# An antibody Fv on the helices of a STAS domain

The binder covered a helical surface of a STAS domain-containing protein from Nitrospirota, where leucines, alanines, a methionine and a tryptophan lay among charged side chains.

Target sequence: MSKCITFKDELTIDDLLNNARSLWGELMRYDELTVDISAVKKVDVAAIQMLIATKKECEASGKNLIIRSSGKINEMMSFIGLKL

Starting Fv: VH: EVKLEESGGGLVQPGGSMKLSCATSGFIFVWFAMDWVRQSPEKGLEWVAEINTEFRGAATYYAESVKGRFTISRDDSKRRVYLQMNTLRAEDTGIYYCTGGPANDGYLEYWGQGTLVTVSA VL: DVVMTQTPLSLPVSLGNQASISCRSSQSLLDSNGDTLLHWYLQKPGQSPKLLIYKASNRASGVPDRFSGSGSGTDFTLKISRVEAEDLGVYFCSQSVQYPITFGSGTKLEIK

Backbone model:
């Protein structure tokens, strides 16, 4: 069974926080979670920074957050100096 | 596996200062608003202060009874929360809990064991 | 400030019986998203409070299904269908619809 939480259209900080219990519950159970933002058309930069911070915290505690992105989002992130 | 561990409490004279610390582990700290709640026989559970995540501007909020005297802060790299308490009064006496929850709903998911603050001449 | 009123203040109950605790708020706890920001905490003897029910009716992780929360607007109820010895302690309701976060005065559940 896939452990994947998918966002579509827009990604905001509130979208992440509204899913906080689900996201962290999966990480506690399986030590791994995929967050799929490849279908997101509009992204809040702060939401991406929150995902990056979450990934860093996961790495520090031996957990793996996999972020499935798109070319458009990756290009935007690279432009502002961020890397997923 | 979640752990919130308060320290820094003790006996202090009125007008004095004290800094509480809370060490956290076992949850994704950057998603949490963090709070201090105190407990006394006279007032029961009393919310004191909250600091939100940096992704919500690290906004701070205070109970009216402590506004101007107390300062909440957080260090995300160390996963710690602090409460600087100045101009302490007898009515500030109580058990201080470090607590918090996901930053959008205000329920308090995890609680520490508490640290006692006694303000007495 | 939103005032939270709990009744009863003390609730003696025989093991295996039902218990019901009431919480009333001085104003509606419904937020703009349609969530009811009323929460229940249990403080067992010698321990800190722990989350029991969030957003009126959702059980926190590890909470047995004999605990249920209900209500809307300003009137809320916590029910324990079959009280066990481990359920002893003080139950607090709390609102987070606006600052300051406020708590009820507590209901002490005691075994008769």
């Amino acid at each position: 069974m896939s452990k994947c939480i998918t966002f579509k259209d827009e990604l905001t900080i509130d979208d992440l926080l509204n899913n906080a219990r689900s996201l962290w519950g999966e990480l506690m159970r399986y030590d791994e979670l995929t967050v799929d933002i490849s279908a997101v058309k509009k992204v809040d930069v702060a939401a991406i920074q929150m995902l990056i911070a979450t990934k860093k915290e996961c790495e520090a505690s031996g957990k793996n957050l996999i972020i499935r992105s798109s070319g458009k989002i990756n290009e935007m992130m690279s432009f502002i100096g961020l890397k997923l | 596996e979640v752990k919130l561990e308060e320290s820094g409490g003790g006996l202090v004279q009125p007008g004095g200062s004290m800094k509480l610390s809370c060490a956290t582990s076992g949850f994704i700290f950057v998603w949490f608003a963090m709070d201090w709640v105190r407990q006394s026989p006279e007032k029961g559970l009393e919310w004191v202060a909250e600091i939100n995540t940096e992704f919500r501007g690290a906004a701070t909020y205070y109970a009216e009874s402590v506004k101007g005297r107390f300062t909440i802060s957080r260090d995300d790299s160390k996963r710690r929360v602090y409460l600087q308490m100045n101009t302490l009064r007898a009515e500030d006496t109580g058990i201080y809990y470090c607590t918090g929850g996901p930053a959008n709903d205000g329920y308090l998911e995890y609680w520490g064991q508490g640290t006692l603050v006694t303000v007495s001449a | 400030d939103v005032v939270m009123t709990q009744t009863p203040l003390s609730l003696p109950v025989s093991l295996g019986n039902q218990a019901s605790i009431s919480c009333r708020s001085s104003q509606s706890l419904l937020d703009s998203n349609g969530d009811t920001l009323l929460h229940w905490y249990l403080q067992k003897p010698g321990q800190s409070p722990k989350l029991l029910i969030y957003k009126a009716s959702n059980r926190a992780s590890g909470v047995p299904d004999r605990f249920s929360g209900s209500g809307s607007g300003t009137d809320f109820t916590l029910k324990i269908s079959r009280v066990e010895a481990e359920d002893l302690g003080v139950y607090f309701c709390s609102q987070s619809v606006q600052y300051p976060i406020t708590f009820g005065s507590g209901t002490k559940l005691e075994i008769k």

Structures and outcomes alike were computed, so every verdict came from a prediction rather than an assay. Numbering is sequential along each chain, and binder residues are labelled heavy or light.

At the start, heavy CDR-H1 lay against target Trp24, Thr54 and Glu57, CDR-H2 reached target Ile13 and Asp14, and CDR-H3 met target Arg21, as did light Tyr54. Each step was built on the best design so far and compared with it.

## The hydrophobic patch and its rim

Step 1 made heavy Trp31→His and Ala103→Lys. The tryptophan had rested on target Ala20, Leu23, Met50 and Thr54, hydrogen-bonding to the last, while the alanine grazed target Leu17. Predicted affinity decreased sharply, and the model could not place the binder reliably. Both changes probably brought too much polarity to a greasy surface.

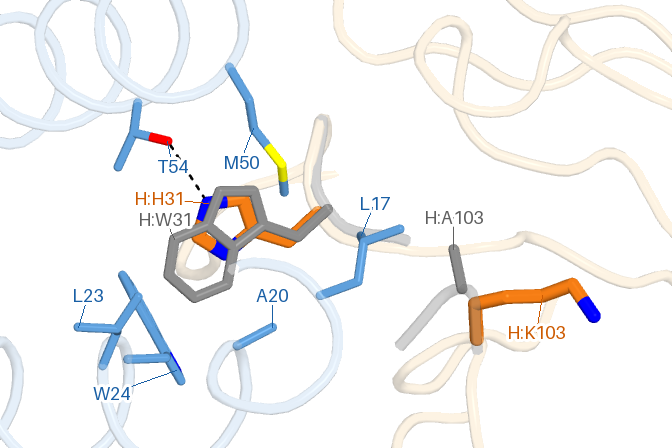
Heavy Trp31→His and Ala103→Lys near target Leu17, Ala20 and Met50, with old side chains gray, new ones orange and target residues blue. These views use one predicted model apiece and draw its polar contacts as dashes; the discussion ignores those that don't recur across predictions.

Step 2 tried heavy Phe55→Met and Arg56→Asn. The ring had covered target Ile13, Gln49, Met50 and Ala53; the arginine had paired with target Asp14 and leaned on Leu17. Computed binding went far down, leaving no dependable pose. Losing the flat ring, the charge or both could explain it.

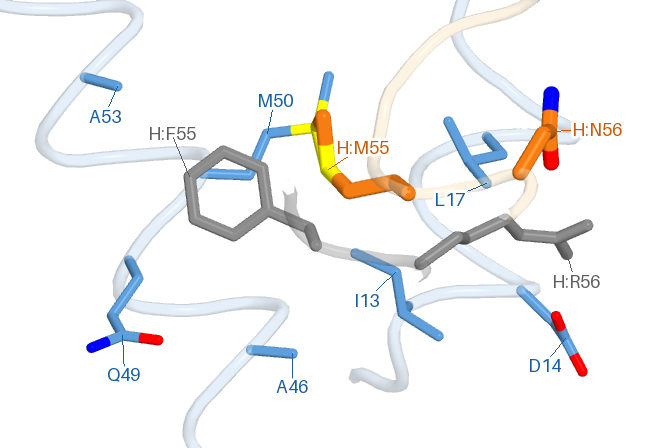
Heavy Phe55→Met and Arg56→Asn near target Ile13, Asp14 and Met50.

Step 3 combined heavy Phe29→Val and Tyr110→Val. The phenylalanine had made a backbone hydrogen bond to target Glu57, and the tyrosine had packed against and hydrogen-bonded to target Trp24. Predicted affinity held about steady, and the starting design stayed. Heavy Val29 kept the backbone bond and added packing on target Glu57, which also gained a salt bridge from heavy Arg79. Heavy Val110 made no lasting contact, so the tyrosine was either dispensable or compensated for.

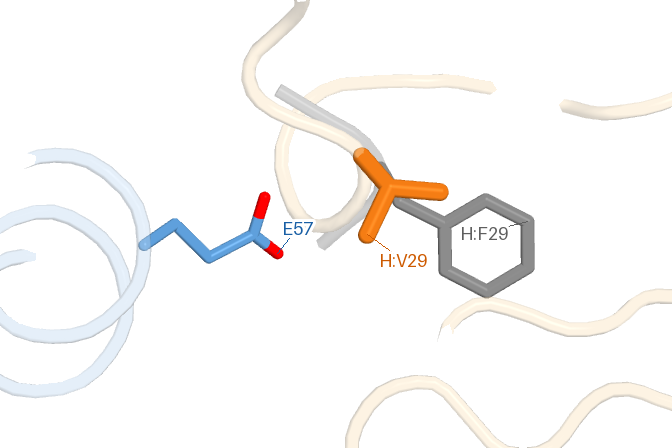
Heavy Phe29→Val beside target Glu57.

Step 4 brought heavy Trp31→Tyr, on the hydrophobic patch, together with heavy Pro102→Asn, where proline had brushed target Ala20 and Trp24. The pair was predicted to bind much worse. Its placement was uncertain, but an amide may have been a poor neighbour for these nonpolar residues.

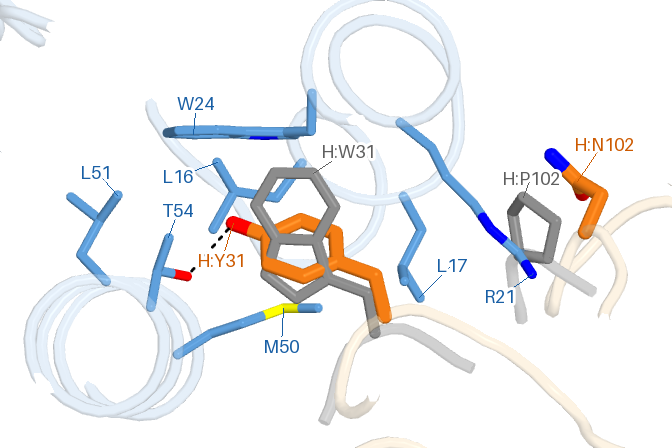
Heavy Trp31→Tyr and Pro102→Asn near target Leu17, Trp24 and Met50.

Step 5 made heavy Trp31→Phe and Arg56→Tyr, replacing the hydrogen-bond partner of target Thr54 and the charge partner of target Asp14. Computed binding went down steeply, with no trustworthy pose. Phenylalanine could not make that hydrogen bond, nor tyrosine the salt bridge, and either loss might have mattered.

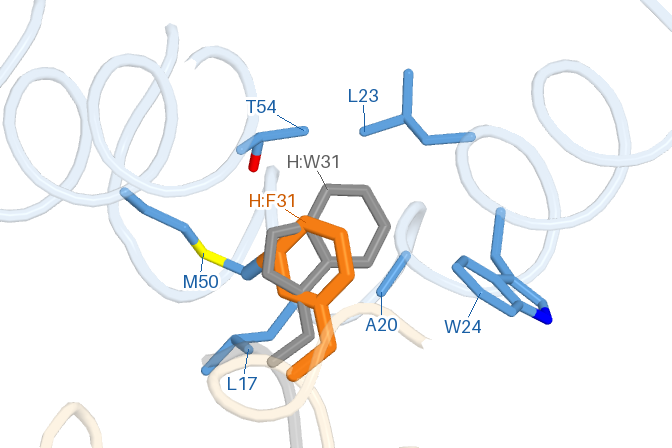
Heavy Trp31→Phe near target Leu23, Met50 and Thr54.

In step 6, heavy Phe32→Val and Arg56→Gly altered residues that had touched target Trp24 and Asp14, respectively. A large decrease in predicted affinity followed, and the docking became uncertain. Both replacements were smaller, and glycine may also have loosened the loop.

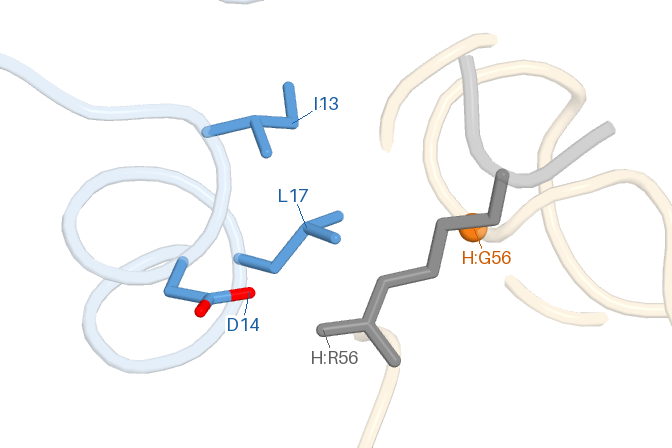
Heavy Arg56→Gly near target Ile13, Asp14 and Leu17.

Step 7 paired heavy Phe27→Arg with Asn104→His. The phenylalanine had only skimmed target Glu57, while the asparagine lay on target Leu17 and hydrogen-bonded to Asn18. This design was predicted to bind worse. Without a reliable pose the cause stayed unclear, though histidine may have missed the amide's bonding geometry.

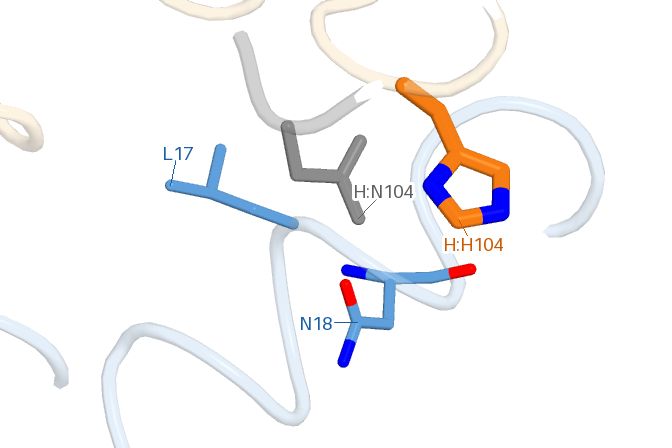
Heavy Asn104→His beside target Leu17 and Asn18.

Step 8 made heavy Trp31→Tyr and Pro102→Val, again replacing the large ring on target Met50 and Thr54 and the proline near target Ala20. Predicted affinity increased, and this became the best design so far. Heavy Tyr31 kept the tryptophan's contacts, including the hydrogen bond, and added target Leu16 and Leu17, while heavy Val102 settled on target Ala20.

Elsewhere, heavy Gly26 gained a backbone hydrogen bond to target Trp24, and heavy Asp105 a salt bridge with target Arg21. Heavy Phe32 and Tyr110 stopped packing on target Trp24, and heavy Arg56 left target Leu17. Step 4 had differed only at heavy position 102, so valine clearly outdid asparagine there, probably because it suited the nonpolar surface. The tyrosine's own share was not isolated.

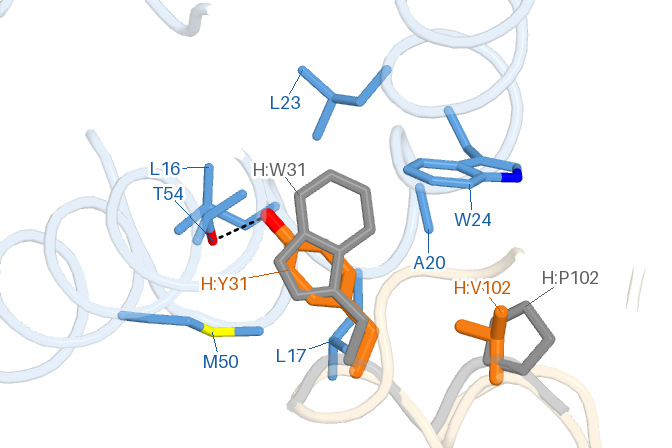
Heavy Trp31→Tyr and Pro102→Val near target Leu16, Leu17, Ala20 and Thr54.

## Around target Trp24 and the neighbouring helix

Step 9 tried heavy Gly26→Pro and Glu109→Ile. The glycine backbone had bonded to target Trp24, and the glutamate had paired with target Arg21. Computed binding went down heavily, and no settled pose emerged. Proline may have distorted the backbone, and isoleucine offered the arginine no charge.

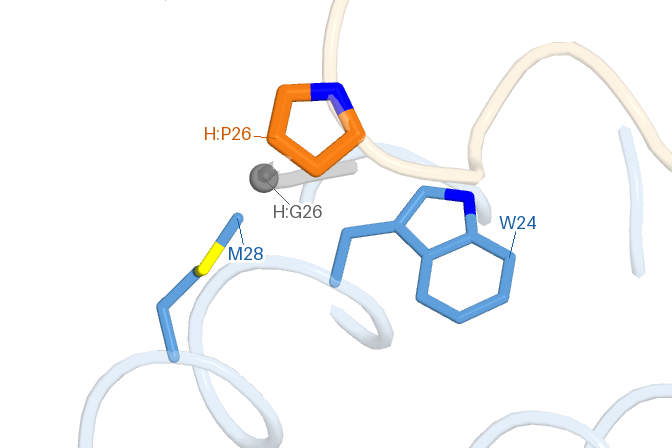
Heavy Gly26→Pro near target Trp24 and Met28.

Step 10 made heavy Tyr31→Phe and Phe55→Leu, at two rings that both touched target Met50, the first also hydrogen-bonding to target Thr54. The result was predicted to bind far worse and could not be docked with confidence. The missing hydroxyl and the lost aromatic face were both plausible causes.

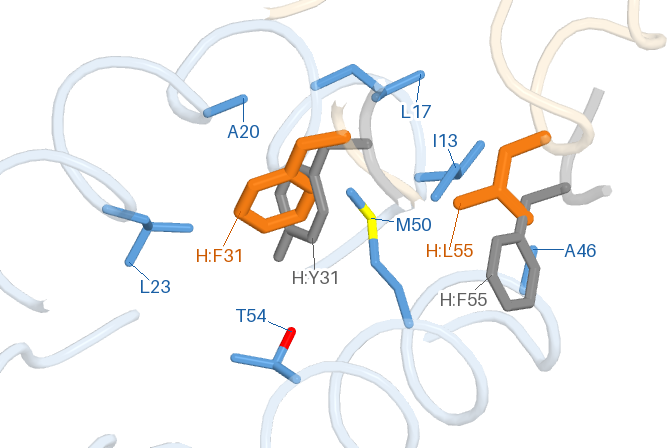
Heavy Tyr31→Phe and Phe55→Leu near target Ile13, Met50 and Thr54.

Step 11 introduced heavy Ile28→His and Val30→His. The isoleucine had sat against target Trp24 and Thr54, and the valine backbone had bonded to target Glu57. Predicted affinity decreased greatly. The pose was uncertain, but two polar rings may have fitted badly where compact aliphatic groups had been.

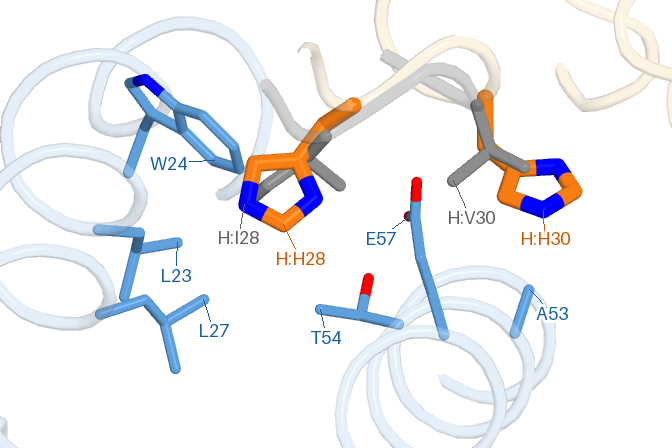
Heavy Ile28→His and Val30→His near target Trp24, Thr54 and Glu57.

Step 12 combined heavy Ile28→Leu, at the same contact with target Trp24 and Thr54, and heavy Thr53→Ile, where threonine had made no consistent contact. Computed binding went up, making this the best design so far. Heavy Leu28 retained only target Trp24, while heavy Ile53 reached target Leu17. Extra hydrophobic cover on that leucine was a likely reason, although neither change was tested alone.

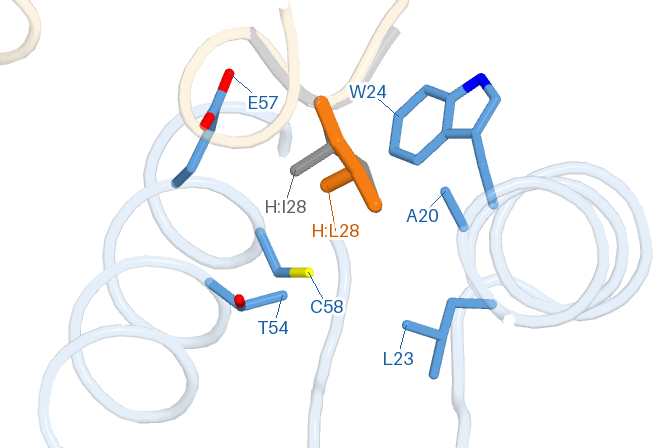
Heavy Ile28→Leu near target Trp24 and Thr54.

Step 13 made heavy Phe27→Asp and Phe29→Leu. The first ring had lightly touched target Trp24 and Glu57; the second residue had bonded to that glutamate through its backbone. The variant was predicted to bind much worse, with its position unresolved. Since heavy position 29 had accepted valine in step 3, suspicion fell on the aspartate, which might have repelled target Glu57 or unsettled the loop.

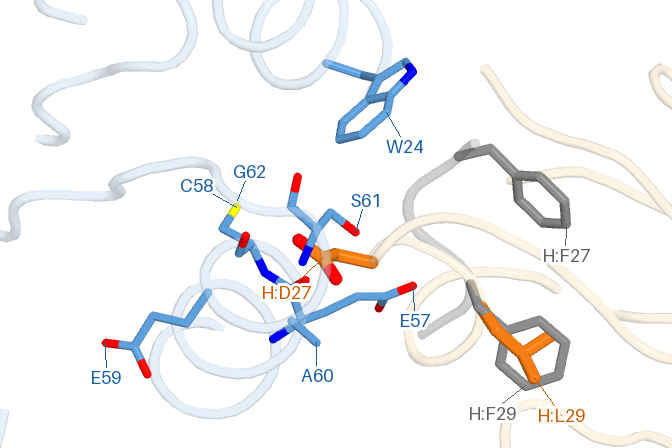
Heavy Phe27→Asp and Phe29→Leu, overlaid on the earlier design's pose, near target Trp24 and Glu57.

## Target Leu17 and the flanking charges

Step 14 tried heavy Asn104→Tyr and Glu109→Tyr, replacing partners of target Asn18 and Arg21, respectively. Predicted affinity decreased by a wide margin. Heavy Tyr104 stayed on target Leu17 but hydrogen-bonded to Asp14 instead of Asn18, and heavy Tyr109 held no steady contact. The new bond apparently could not repay the lost bond and salt bridge.

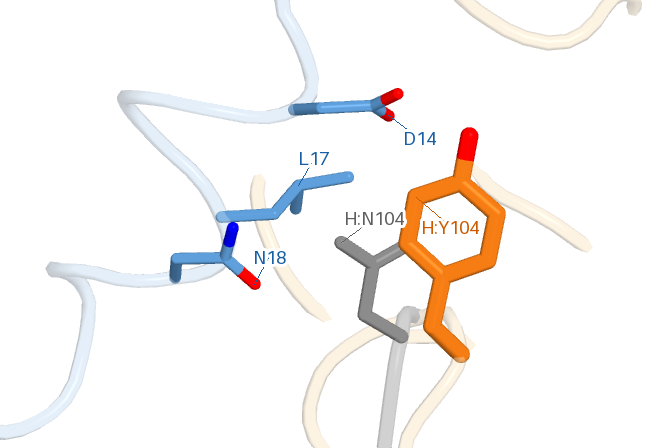
Heavy Asn104→Tyr near target Asp14, Leu17 and Asn18.

Step 15 made heavy Leu28→Ile, beside target Trp24, and heavy Tyr31→Ser, where the ring had spanned the hydrophobic patch. Computed binding went down. Heavy Ile28 touched target Trp24, Met28 and Thr54, but heavy Ser31 only grazed the surface, and the bonds from heavy Gly26 and Asp105 disappeared. Serine was probably too small to cover the patch, despite added packing from heavy Val30 and light Tyr54.

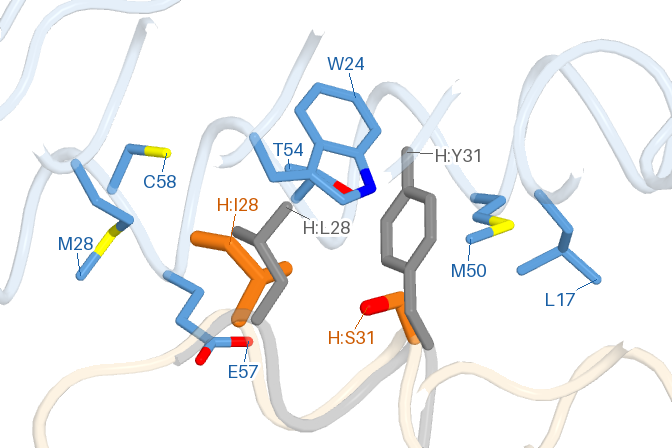
Heavy Tyr31→Ser and Leu28→Ile near target Leu17, Trp24, Met50 and Thr54.

Step 16 paired heavy Tyr31→Trp, on that same patch, with heavy Arg56→Tyr, at the salt bridge to target Asp14. This design was predicted to bind far worse. Tryptophan reproduced the tyrosine's contacts, while heavy Tyr56 lay on target Ile13 and Leu17 and hydrogen-bonded to Asp14. Heavy Gly26, Ile53 and Asp105 lost their contacts. A neutral hydrogen bond was probably a poor substitute for the charge pair, though the larger ring may also have shifted the loops.

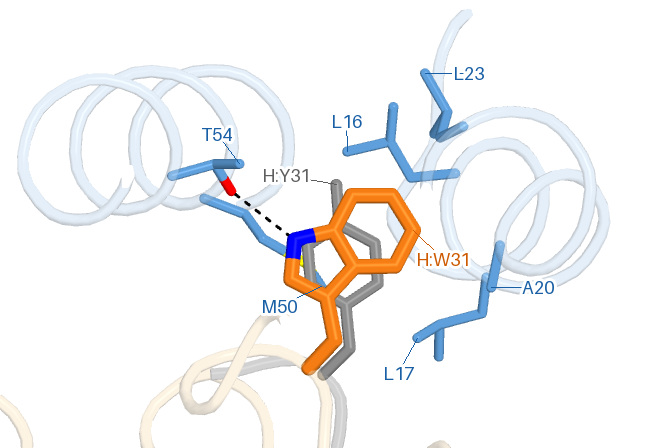
Heavy Tyr31→Trp near target Leu16, Leu17, Met50 and Thr54.

Step 17 made heavy Phe29→Ser and Ile53→Trp, at residues that had met target Glu57 through the backbone and target Leu17 through packing, respectively. Computed binding went far down, and the model found no convincing placement. Tryptophan may have crowded the leucine, or serine may have weakened the loop's support.

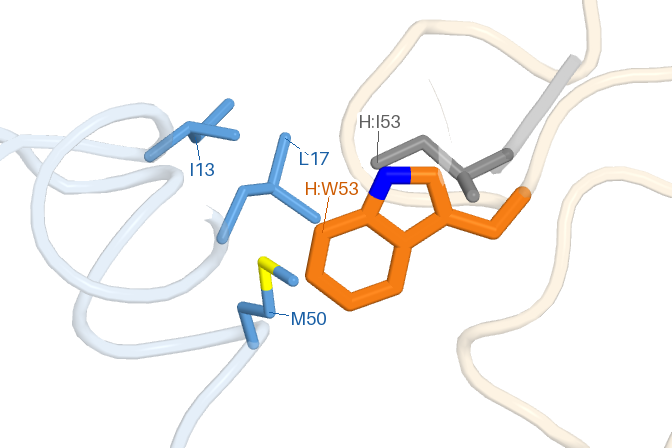
Heavy Ile53→Trp, overlaid on the earlier design's pose, near target Ile13, Leu17 and Met50.

## The whole interface

The best design overall came from step 12 and carried heavy Ile28→Leu, Trp31→Tyr, Thr53→Ile and Pro102→Val. It was predicted to bind far better than the start, with a confidently modelled interface.

Final Fv: VH: EVKLEESGGGLVQPGGSMKLSCATSGFLFVYFAMDWVRQSPEKGLEWVAEINIEFRGAATYYAESVKGRFTISRDDSKRRVYLQMNTLRAEDTGIYYCTGGVANDGYLEYWGQGTLVTVSA VL: DVVMTQTPLSLPVSLGNQASISCRSSQSLLDSNGDTLLHWYLQKPGQSPKLLIYKASNRASGVPDRFSGSGSGTDFTLKISRVEAEDLGVYFCSQSVQYPITFGSGTKLEIK

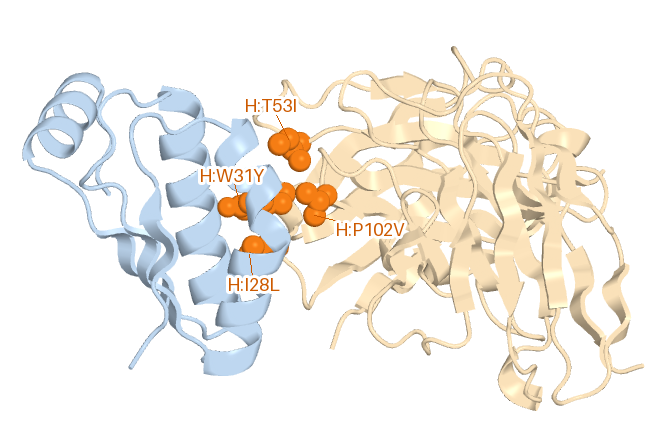
The final complex, with the target pale blue, the binder pale orange and side chains that differ from the start as orange spheres.

The predictions favored hydrophobic cover over target Leu17, Ala20 and Met50. That meant a hydrogen-bonding aromatic at heavy 31 to reach target Thr54, phenylalanine at heavy 55, and moderate aliphatic side chains at heavy 53 and 102, with another at heavy 28 against target Trp24.

Around that core they favored matched polar partners: heavy Arg56 for target Asp14, heavy Asn104 for target Asn18, and heavy Asp105, Tyr107 and Glu109 for target Arg21. The backbone of heavy Gly26 held target Trp24, and those of heavy Phe29 and Val30 held target Glu57.

Changes came in pairs, so individual blame remained tentative. Still, the predictions argued against removing either the heavy Arg56 or Glu109 charge, putting small or strongly polar groups on the hydrophobic patch, charging heavy 27, or placing proline at heavy 26 or tryptophan at heavy 53.